The target is the splicing factor Cactin C-terminal domain-containing protein.

Target sequence: MGELEKEEEMIKGESKKGMGENEEKFNEEVNLDKKYAWNNKYKPRKPKYFNRVHTGYEWNKYNQTHYDHDNPPPKTVQGYKFNIFYPDLIDKSKAPGFKIQKTDNPDVCILRFVAGPPYEDIAFKIVNREWEHSHKKGFKCTFERGIFHLWVNFKRMRYRR

Starting antibody Fv, numbered sequentially along each chain: VH: QVQLVQSGAEVKKPGSSVKVSCKASGGDFDDYDISWVRQAPGQGLEYLGYIGPLFDIKRYNQKFKGRVTITADKSTSTAYMELSSLRSEDTAVYYCARYEEIPGRGEDSYYWGQGTMVTVSS VL: DVVMTQSPLSLPVTLGQPASISCRSSQSFNPSLPLSSFYWFQQRPGQSPRRLIYKVSNRDSGVPDRFSGSGSGTDFTLKISRVEAEDVGVYYCMQDTATTETFGQGTKLEIK

The predicted pose of the binder on its target:
């Protein structure tokens, strides 16, 4: 199967899962200007992806007092689902990983995915909030059938208890 | 496999500047943040600032605002820290340190350079 | 500004006995933030620091299992179950955030 056909098939498969309530595509990619030591053996290329961002209302004590369902507070980012496609990864013995890097804005960080040849690193600008790491609360970090999944919901703010 | 090799010791007069180099070997220079930390004789560790070379992201400890400049040269895999308007209180060993973590692979490491003694005296 | 306060600052210990070092942060450490880390470093006499513990409780590669870290919120502890002669040195906690890195003052461990 050709390079484009594999990735298009993966995108179609992920797209058919639809969107949850208050979900939309997430494409806030950061450009990388990086050279790869292996580029004389494999032509580097960006992986394809189908990512989602989840937004919602923060119903803290202040907002419960000042808003209601007819007049809701502003939406905030509640989490992300990253699905990065690596069907032609040369070294399948090591799963892809990710790094988190600082930015000039402490409320924002860079999430950078690292897999290896023939794939370039790919990075996204995300909100710097607490991650919920419980699988029961939607956390997923797996590499299956050439797809790296990183699914994260943010923890709810606790200052109202 | 990663090594951080710093420039040699320096003796400086008050009011001058010093520039310490930190050459990284092993791994990809763009993959790491480099922090600068100092230690006065008999004292604890004190953070100065950091650089992330890939995006040229810099942060400085506000205590040193205006006196510390951190840069990097990707072509030589070398980070630099320059401290200006030197005082006797700036006499210290200056360290660079490099953090590497790839979650999902279980790879995590933290490396320190050998340190550079900077002595400020008249 | 985060302030890290270690206790005690000087810790004489009899060889073979346990040792415990406290670190208190002025701001709660939040391990669920992606740019948040908490470390313990050891600095032997005349050497550069080395990391012992990352993410509060994980031992670095090559660190003996007699070292353990624990804690949450503002209170953290490094324990050595049985002190050996090679453990002499200064121990530092450090909190790394999106904005800054902050060390404790250090705890000097020495053999009685």
């Amino acid at each position: 199967m050709g390079e484009l056909e594999k990735e298009e098939e993966m995108i179609k498969g992920e797209s058919k899962k639809g969107m949850g309530e208050n979900e939309e595509k997430f494409n806030e990619e950061v450009n990388l200007d990086k050279k790869y030591a292996w580029n004389n053996k494999y032509k580097p290329r960006k992986p394809k992806y189908f990512n989602r961002v989840h937004t919602g209302y923060e119903w803290n004590k202040y907002n419960q007092t000042h808003y209601d369902h007819d007049n809701p507070p502003p939406k905030t980012v509640q989490g992300y689902k990253f699905n990065i496609f690596y069907p032609d990864l040369i070294d399948k013995s090591k799963a892809p990983g990710f790094k988190i890097q600082k930015t000039d804005n402490p409320d924002v960080c860079i999430l950078r995915f690292v897999a290896g040849p023939p794939y370039e690193d790919i990075a996204f600008k995300i909100v710097n909030r607490e991650w919920e790491h419980s699988h029961k609360k939607g956390f997923k970090c797996t590499f299956e059938r050439g797809i790296f999944h990183l699914w994260v919901n943010f923890k709810r703010m606790r200052y109202r208890r | 496999q990663v090594q951080l090799v710093q420039s040699g010791a320096e003796v400086k007069k008050p009011g001058s500047s010093v520039k310490v180099s930190c050459k990284a070997s092993g791994g990809d220079f763009d993959d790491y943040d480099i922090s600068w930390v100092r230690q006065a004789p008999g004292q604890g560790l004190e953070y100065l600032g950091y650089i992330g070379p890939l995006f040229d992201i810099k942060r400085y400890n506000q205590k040193f605002k205006g006196r510390v400049t951190i840069t990097a040269d990707k072509s030589t895999s070398t980070a630099y820290m320059e401290l200006s308007s030197l005082r006797s209180e700036d006499t210290a060993v200056y360290y660079c340190a490099r953090y590497e973590e790839i979650p999902g692979r279980g790879e995590d490491s933290y490396y320190w350079g050998q340190g550079t003694m900077v002595t400020v005296s008249s | 500004d985060v302030v890290m306060t270690q206790s005690p600052l000087s810790l004489p210990v009899t060889l073979g006995q346990p040792a415990s070092i406290s670190c208190r942060s002025s701001q709660s450490f939040n391990p669920s933030l992606p740019l948040s880390s908490f470390y313990w470093f050891q600095q032997r006499p005349g050497q550069s620091p080395r990391r012992l513990i990352y993410k509060v409780s994980n031992r670095d590669s090559g660190v003996p299992d007699r070292f353990s870290g624990s804690g949450s919120g503002t209170d953290f502890t490094l324990k050595i179950s049985r002190v050996e002669a090679e453990d002499v040195g200064v121990y530092y906690c450090m909190q790394d955030t999106a904005t800054t890195e902050t060390f404790g003052q250090g705890t000097k461990l020495e053999i009685k």

Every structure and binding outcome here is a computational prediction rather than a measurement.

Step 1. Does heavy I102V + light P31E + light D96S outperform the starting design?

Result: Yes, it is predicted to, and becomes the current lead. Heavy Val102 still rests against target Gly97 and adds target Lys99, which also gains a salt bridge from heavy Glu100. Light Ser96 gives up a salt bridge to target Lys102, and light 31 has no stable contact either way. No single substitution can be credited.

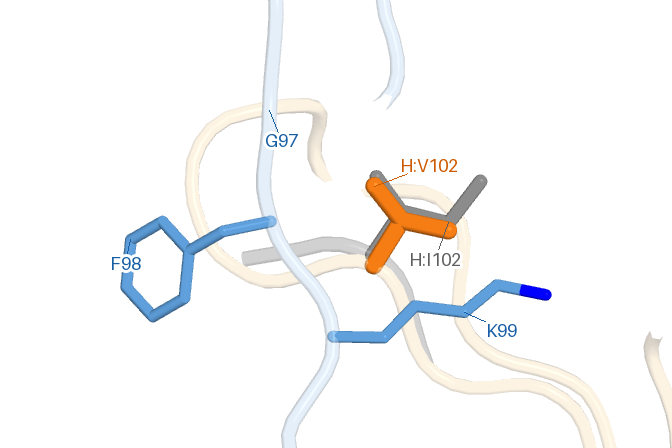
Heavy I102V, old side chain gray and new orange, with target Gly97, Phe98 and Lys99 in blue. Dashes in these pictures mark polar contacts in a single prediction; some don't hold up in repeat predictions, and the text doesn't count them.

Step 2. If the current lead acquires heavy R105V + light L33D, which way does binding move?

Result: Downward, the prediction says, so both are dropped. Heavy Arg105 lies along target Pro96 and Gly97 and hydrogen-bonds to the target Ala95 backbone; the short valine keeps none of this. Light Asp33 loses leucine's packing against target Arg129 and Glu130. Either loss could matter.

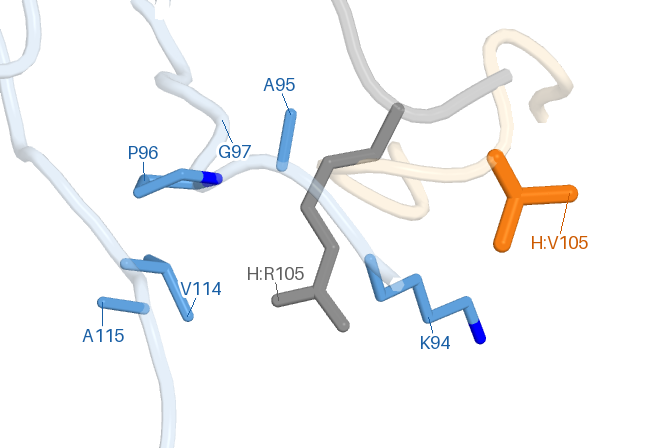
Heavy R105V with target Ala95, Pro96 and Gly97.

Step 3. Heavy I57T + light L33S: keep, cut, or indifferent?

Result: Indifferent; predicted binding is flat, and the lead stands. Heavy Thr57 covers target Lys102 and Thr103 as isoleucine does. Light Ser33 only grazes the target, suggesting that leucine's packing there is dispensable.

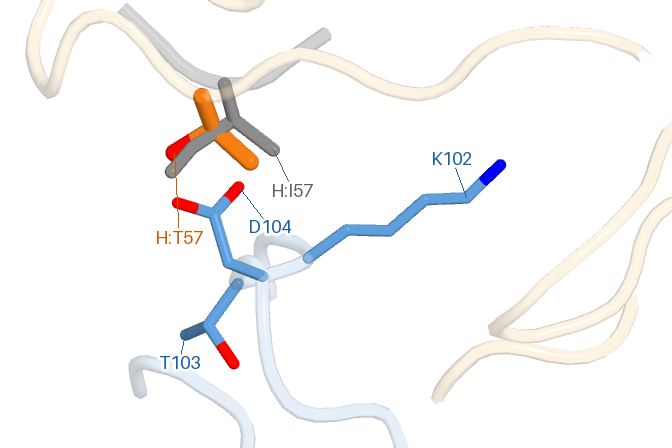
Heavy I57T with target Lys102, Thr103 and Asp104.

Step 4. Should I expect heavy P103I + light A98F to boost binding?

Result: Yes, a boost is predicted, and both carry forward. Heavy Ile103 has the backbone NH that proline lacks, and restores a main-chain hydrogen bond with target Phe98 seen in the starting design. In CDR-L3, light Ala98 meets only target Pro106, whereas the phenylalanine also reaches target Lys102, Thr103 and Asn105. Either substitution may be responsible.

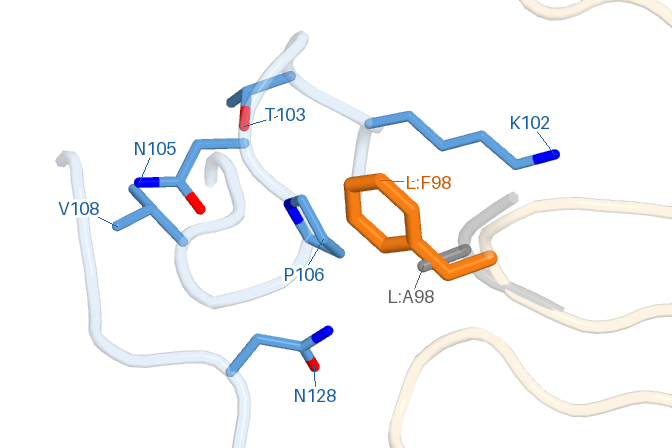
Light A98F with target Lys102, Thr103, Asn105 and Pro106.

Step 5. How does heavy D31W + light S32R + light P34I bind compared with the current lead?

Result: More weakly, as modelled, so the lead stays. Heavy Trp31 trades salt bridges to target Lys34 and Arg112 for packing. Light Arg32 loses a hydrogen bond to target Lys155 and brings positive charge near target Arg129. Light Ile34 broadens its contacts, but the polar costs may outweigh the added packing.

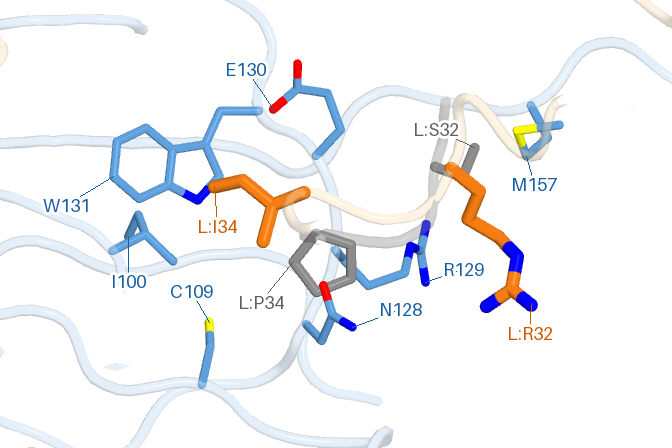
Light S32R + P34I, the old binder overlaid on the new pose, with target Ile100, Arg129, Glu130 and Trp131.

Step 6. Does heavy I57T + heavy I103Y + light F98A outperform the current lead?

Result: No, they are predicted to perform alike, and nothing is adopted. Light Ala98 gives up the ring's packing, while heavy Tyr103 adds target Ile100 and heavy Thr57 hydrogen-bonds to the target Lys102 backbone. Gains and losses may cancel.

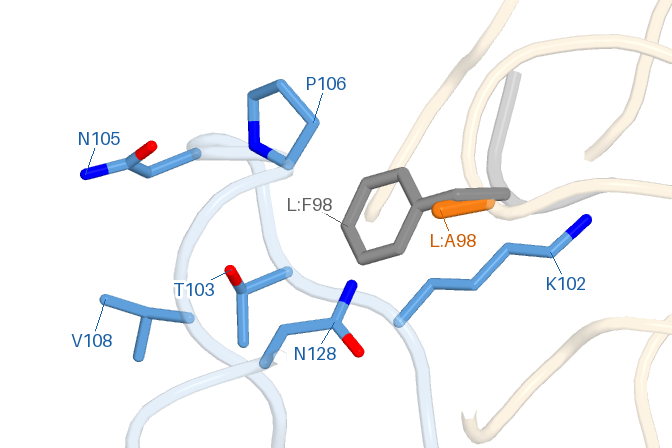
Light F98A with target Lys102, Asn105 and Pro106.

Step 7. If the current lead acquires heavy I57Y + E100D + R105Y, which way does binding move?

Result: Downward in the prediction, so none is kept. Heavy Tyr57 adds target Asp104, and heavy Asp100 retains the salt bridge to target Lys99 but not the packing. Heavy Tyr105 loses arginine's hydrogen bond to target Ala95, and heavy Glu107 its salt bridge to target Lys94. These CDR-H3 losses are a plausible cause.

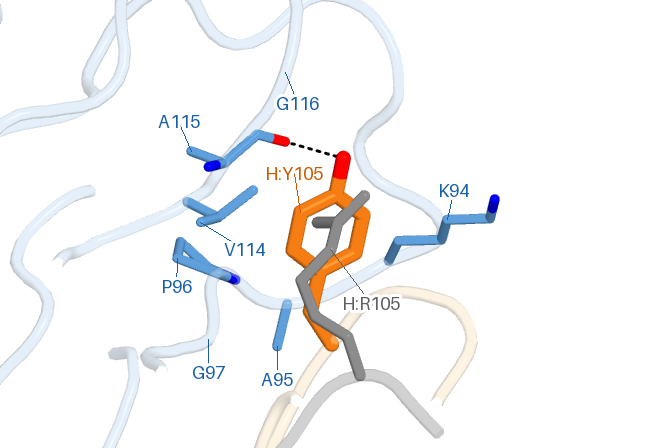
Heavy R105Y with target Lys94, Ala95, Pro96 and Ala115.

Step 8. Heavy Y99R + heavy I103V + light L33F: keep, cut, or indifferent?

Result: Indifferent; computed binding is flat, leaving the lead unchanged. Heavy Val103 preserves the backbone bond with target Phe98, and light Phe33 sits against the same residues as leucine. Heavy Arg99 puts like charge near target Lys102, with no net penalty apparent.

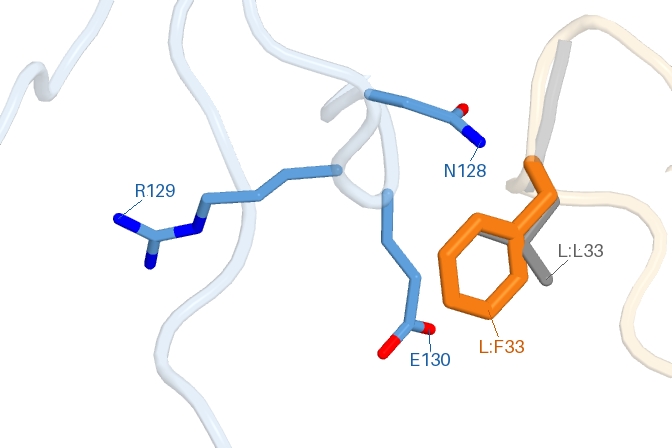
Light L33F with target Asn128, Arg129 and Glu130.

Step 9. Should I expect heavy D28Q + light S32Y to boost binding?

Result: No, expect no change; the lead stands. Heavy Gln28 replaces a salt bridge to target Lys34 with a hydrogen bond. Light Tyr32 loses serine's hydrogen bond to target Lys155 but keeps the backbone pairing with target Trp131, which may matter more.

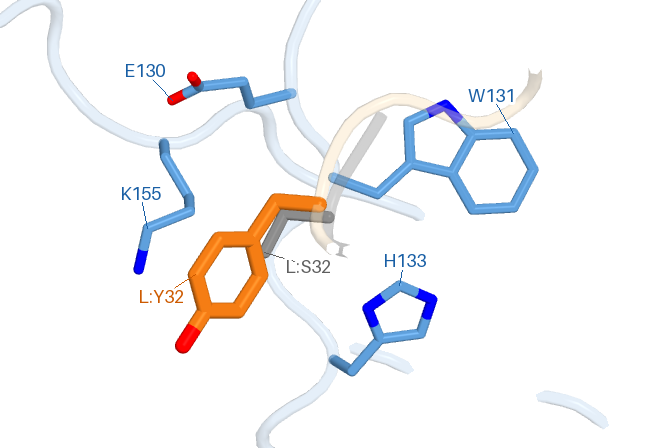
Light S32Y with target Glu130, Trp131 and Lys155.

Step 10. How does heavy I57E + heavy E107D + light E31Q bind compared with the current lead?

Result: More weakly, by prediction, so all are dropped. Heavy Glu57 and Asp107 keep their predecessors' partners, and light 31 is hardly involved. Elsewhere, heavy Arg59 loses its bond to the target Asp104 backbone, and heavy Val102 and Arg105 leave target Val114. An acid at heavy 57 may be unwelcome near target Asp104.

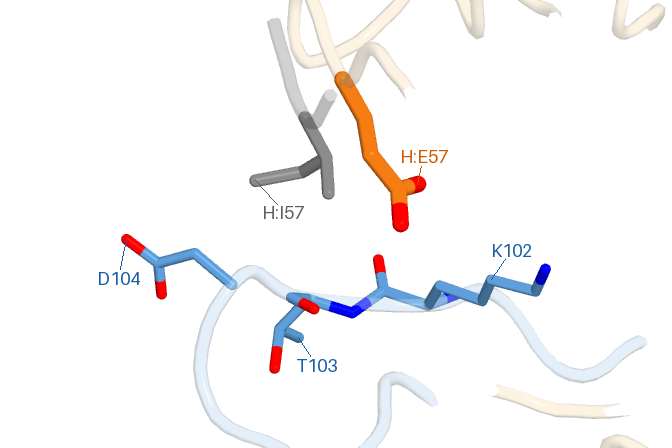
Heavy I57E with target Lys102, Thr103 and Asp104.

Step 11. Does heavy I57L + E101Y outperform the current lead?

Result: No, it is predicted to underperform and is set aside. Heavy Leu57 adds target Asp104, while heavy 101 only brushes target Phe98 and Lys99 as either residue. The contacts do not explain the decline.

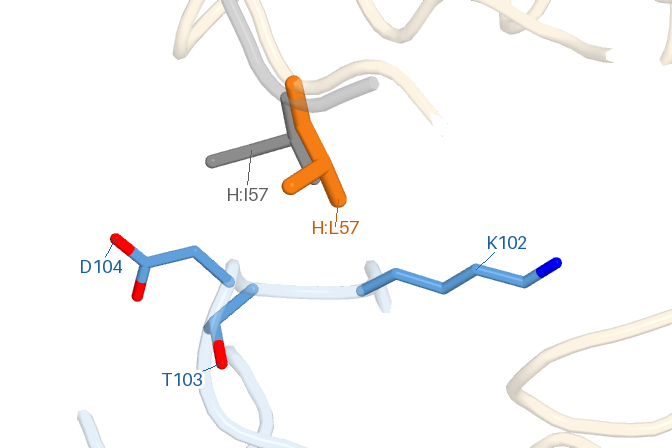
Heavy I57L with target Lys102, Thr103 and Asp104.

Step 12. If the current lead acquires heavy I57L + light S36N + light T99N, which way does binding move?

Result: Upward in the prediction, and all three carry forward. Heavy Leu57 again reaches target Asp104. Neither asparagine makes a lasting contact, but their neighbours gain some: light Leu35 with target Cys109 and Asn128, and light Phe98 with target Asp104. The asparagines may act through loop shape, and heavy E101Y may be the liability in step 11.

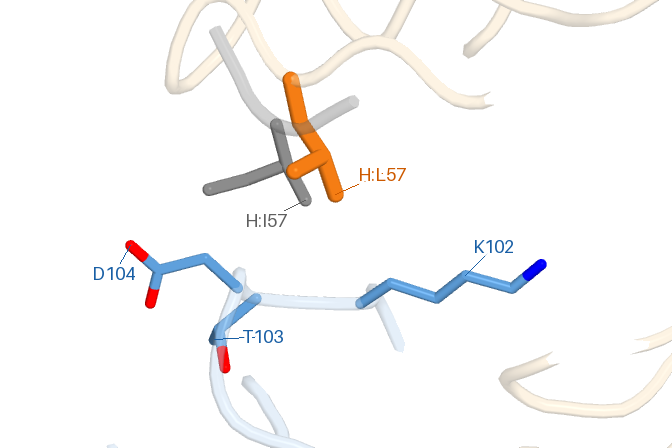
Heavy I57L with target Lys102, Thr103 and Asp104.

Step 13. Heavy Y32E + heavy I103V + light S32N: keep, cut, or indifferent?

Result: Indifferent; modelled binding is flat, and the lead stays. Heavy Glu32 gains a salt bridge to target Lys99 as heavy Asp31 loses one to target Lys34, perhaps an even trade. Heavy Val103 and light Asn32 both preserve their backbone pairings.

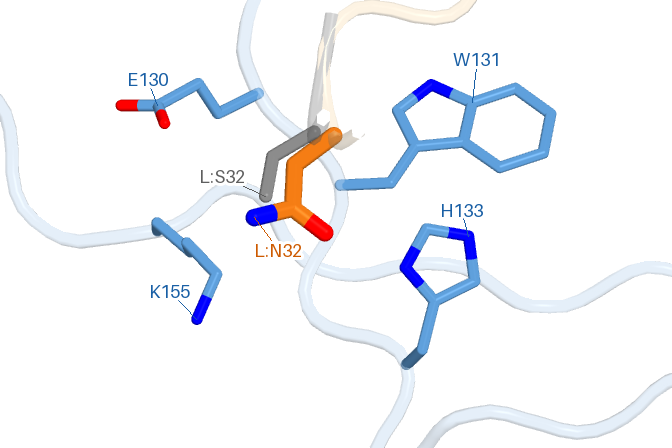
Light S32N with target Trp131, His133 and Lys155.

Step 14. Should I expect heavy D31N + L57Y to boost binding?

Result: No, expect no change; neither is adopted. Heavy Asn31 forfeits aspartate's salt bridges but hydrogen-bonds to target Arg112 and removes like charge near target Asp121. Heavy Tyr57 adds a hydrogen bond to the target Lys102 backbone. These effects may balance.

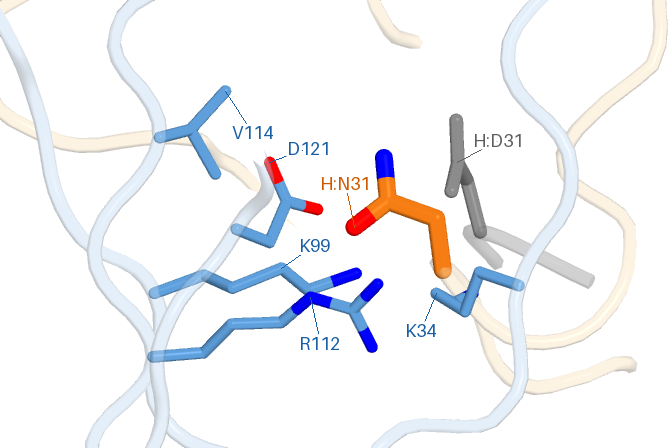
Heavy D31N with target Lys34, Arg112 and Asp121.

The best design comes from step 12 and is predicted to bind far better than the start. It carries heavy I57L + I102V + P103I and light P31E + S36N + D96S + A98F + T99N.

Final sequence: VH: QVQLVQSGAEVKKPGSSVKVSCKASGGDFDDYDISWVRQAPGQGLEYLGYIGPLFDLKRYNQKFKGRVTITADKSTSTAYMELSSLRSEDTAVYYCARYEEVIGRGEDSYYWGQGTMVTVSS VL: DVVMTQSPLSLPVTLGQPASISCRSSQSFNESLPLNSFYWFQQRPGQSPRRLIYKVSNRDSGVPDRFSGSGSGTDFTLKISRVEAEDVGVYYCMQSTFNTETFGQGTKLEIK

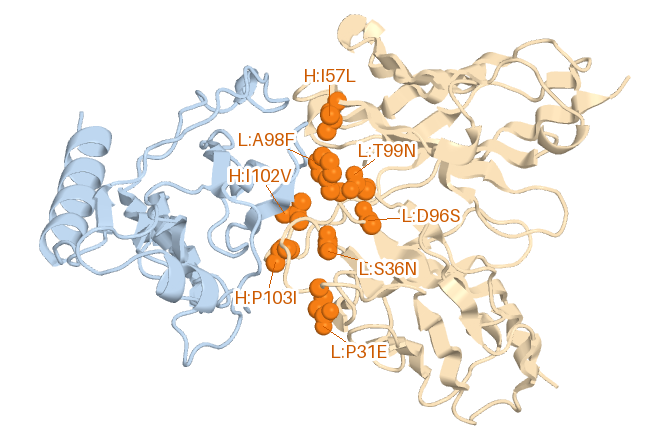
The final complex, target pale blue and binder pale orange, with side chains that differ from the start as orange spheres.

The predictions favor nonpolar packing and backbone hydrogen bonds along target Gly97 to Pro106: valine at heavy 102, isoleucine or valine at heavy 103, leucine at heavy 57 and light 35, and phenylalanine at light 98, though that ring's loss can apparently be offset. They also favor arginine at heavy 105 to reach the target backbone, aspartate or asparagine at heavy 31 facing target Lys34 and Arg112, and a neutral polar residue at light 32 pairing with target Trp131.

They disfavor combinations that replace heavy Arg105, put aromatics at heavy 31 or 101, put arginine at light 32, or place acids at heavy 57 or light 33. Because substitutions always arrive together, each single-position preference remains an inference.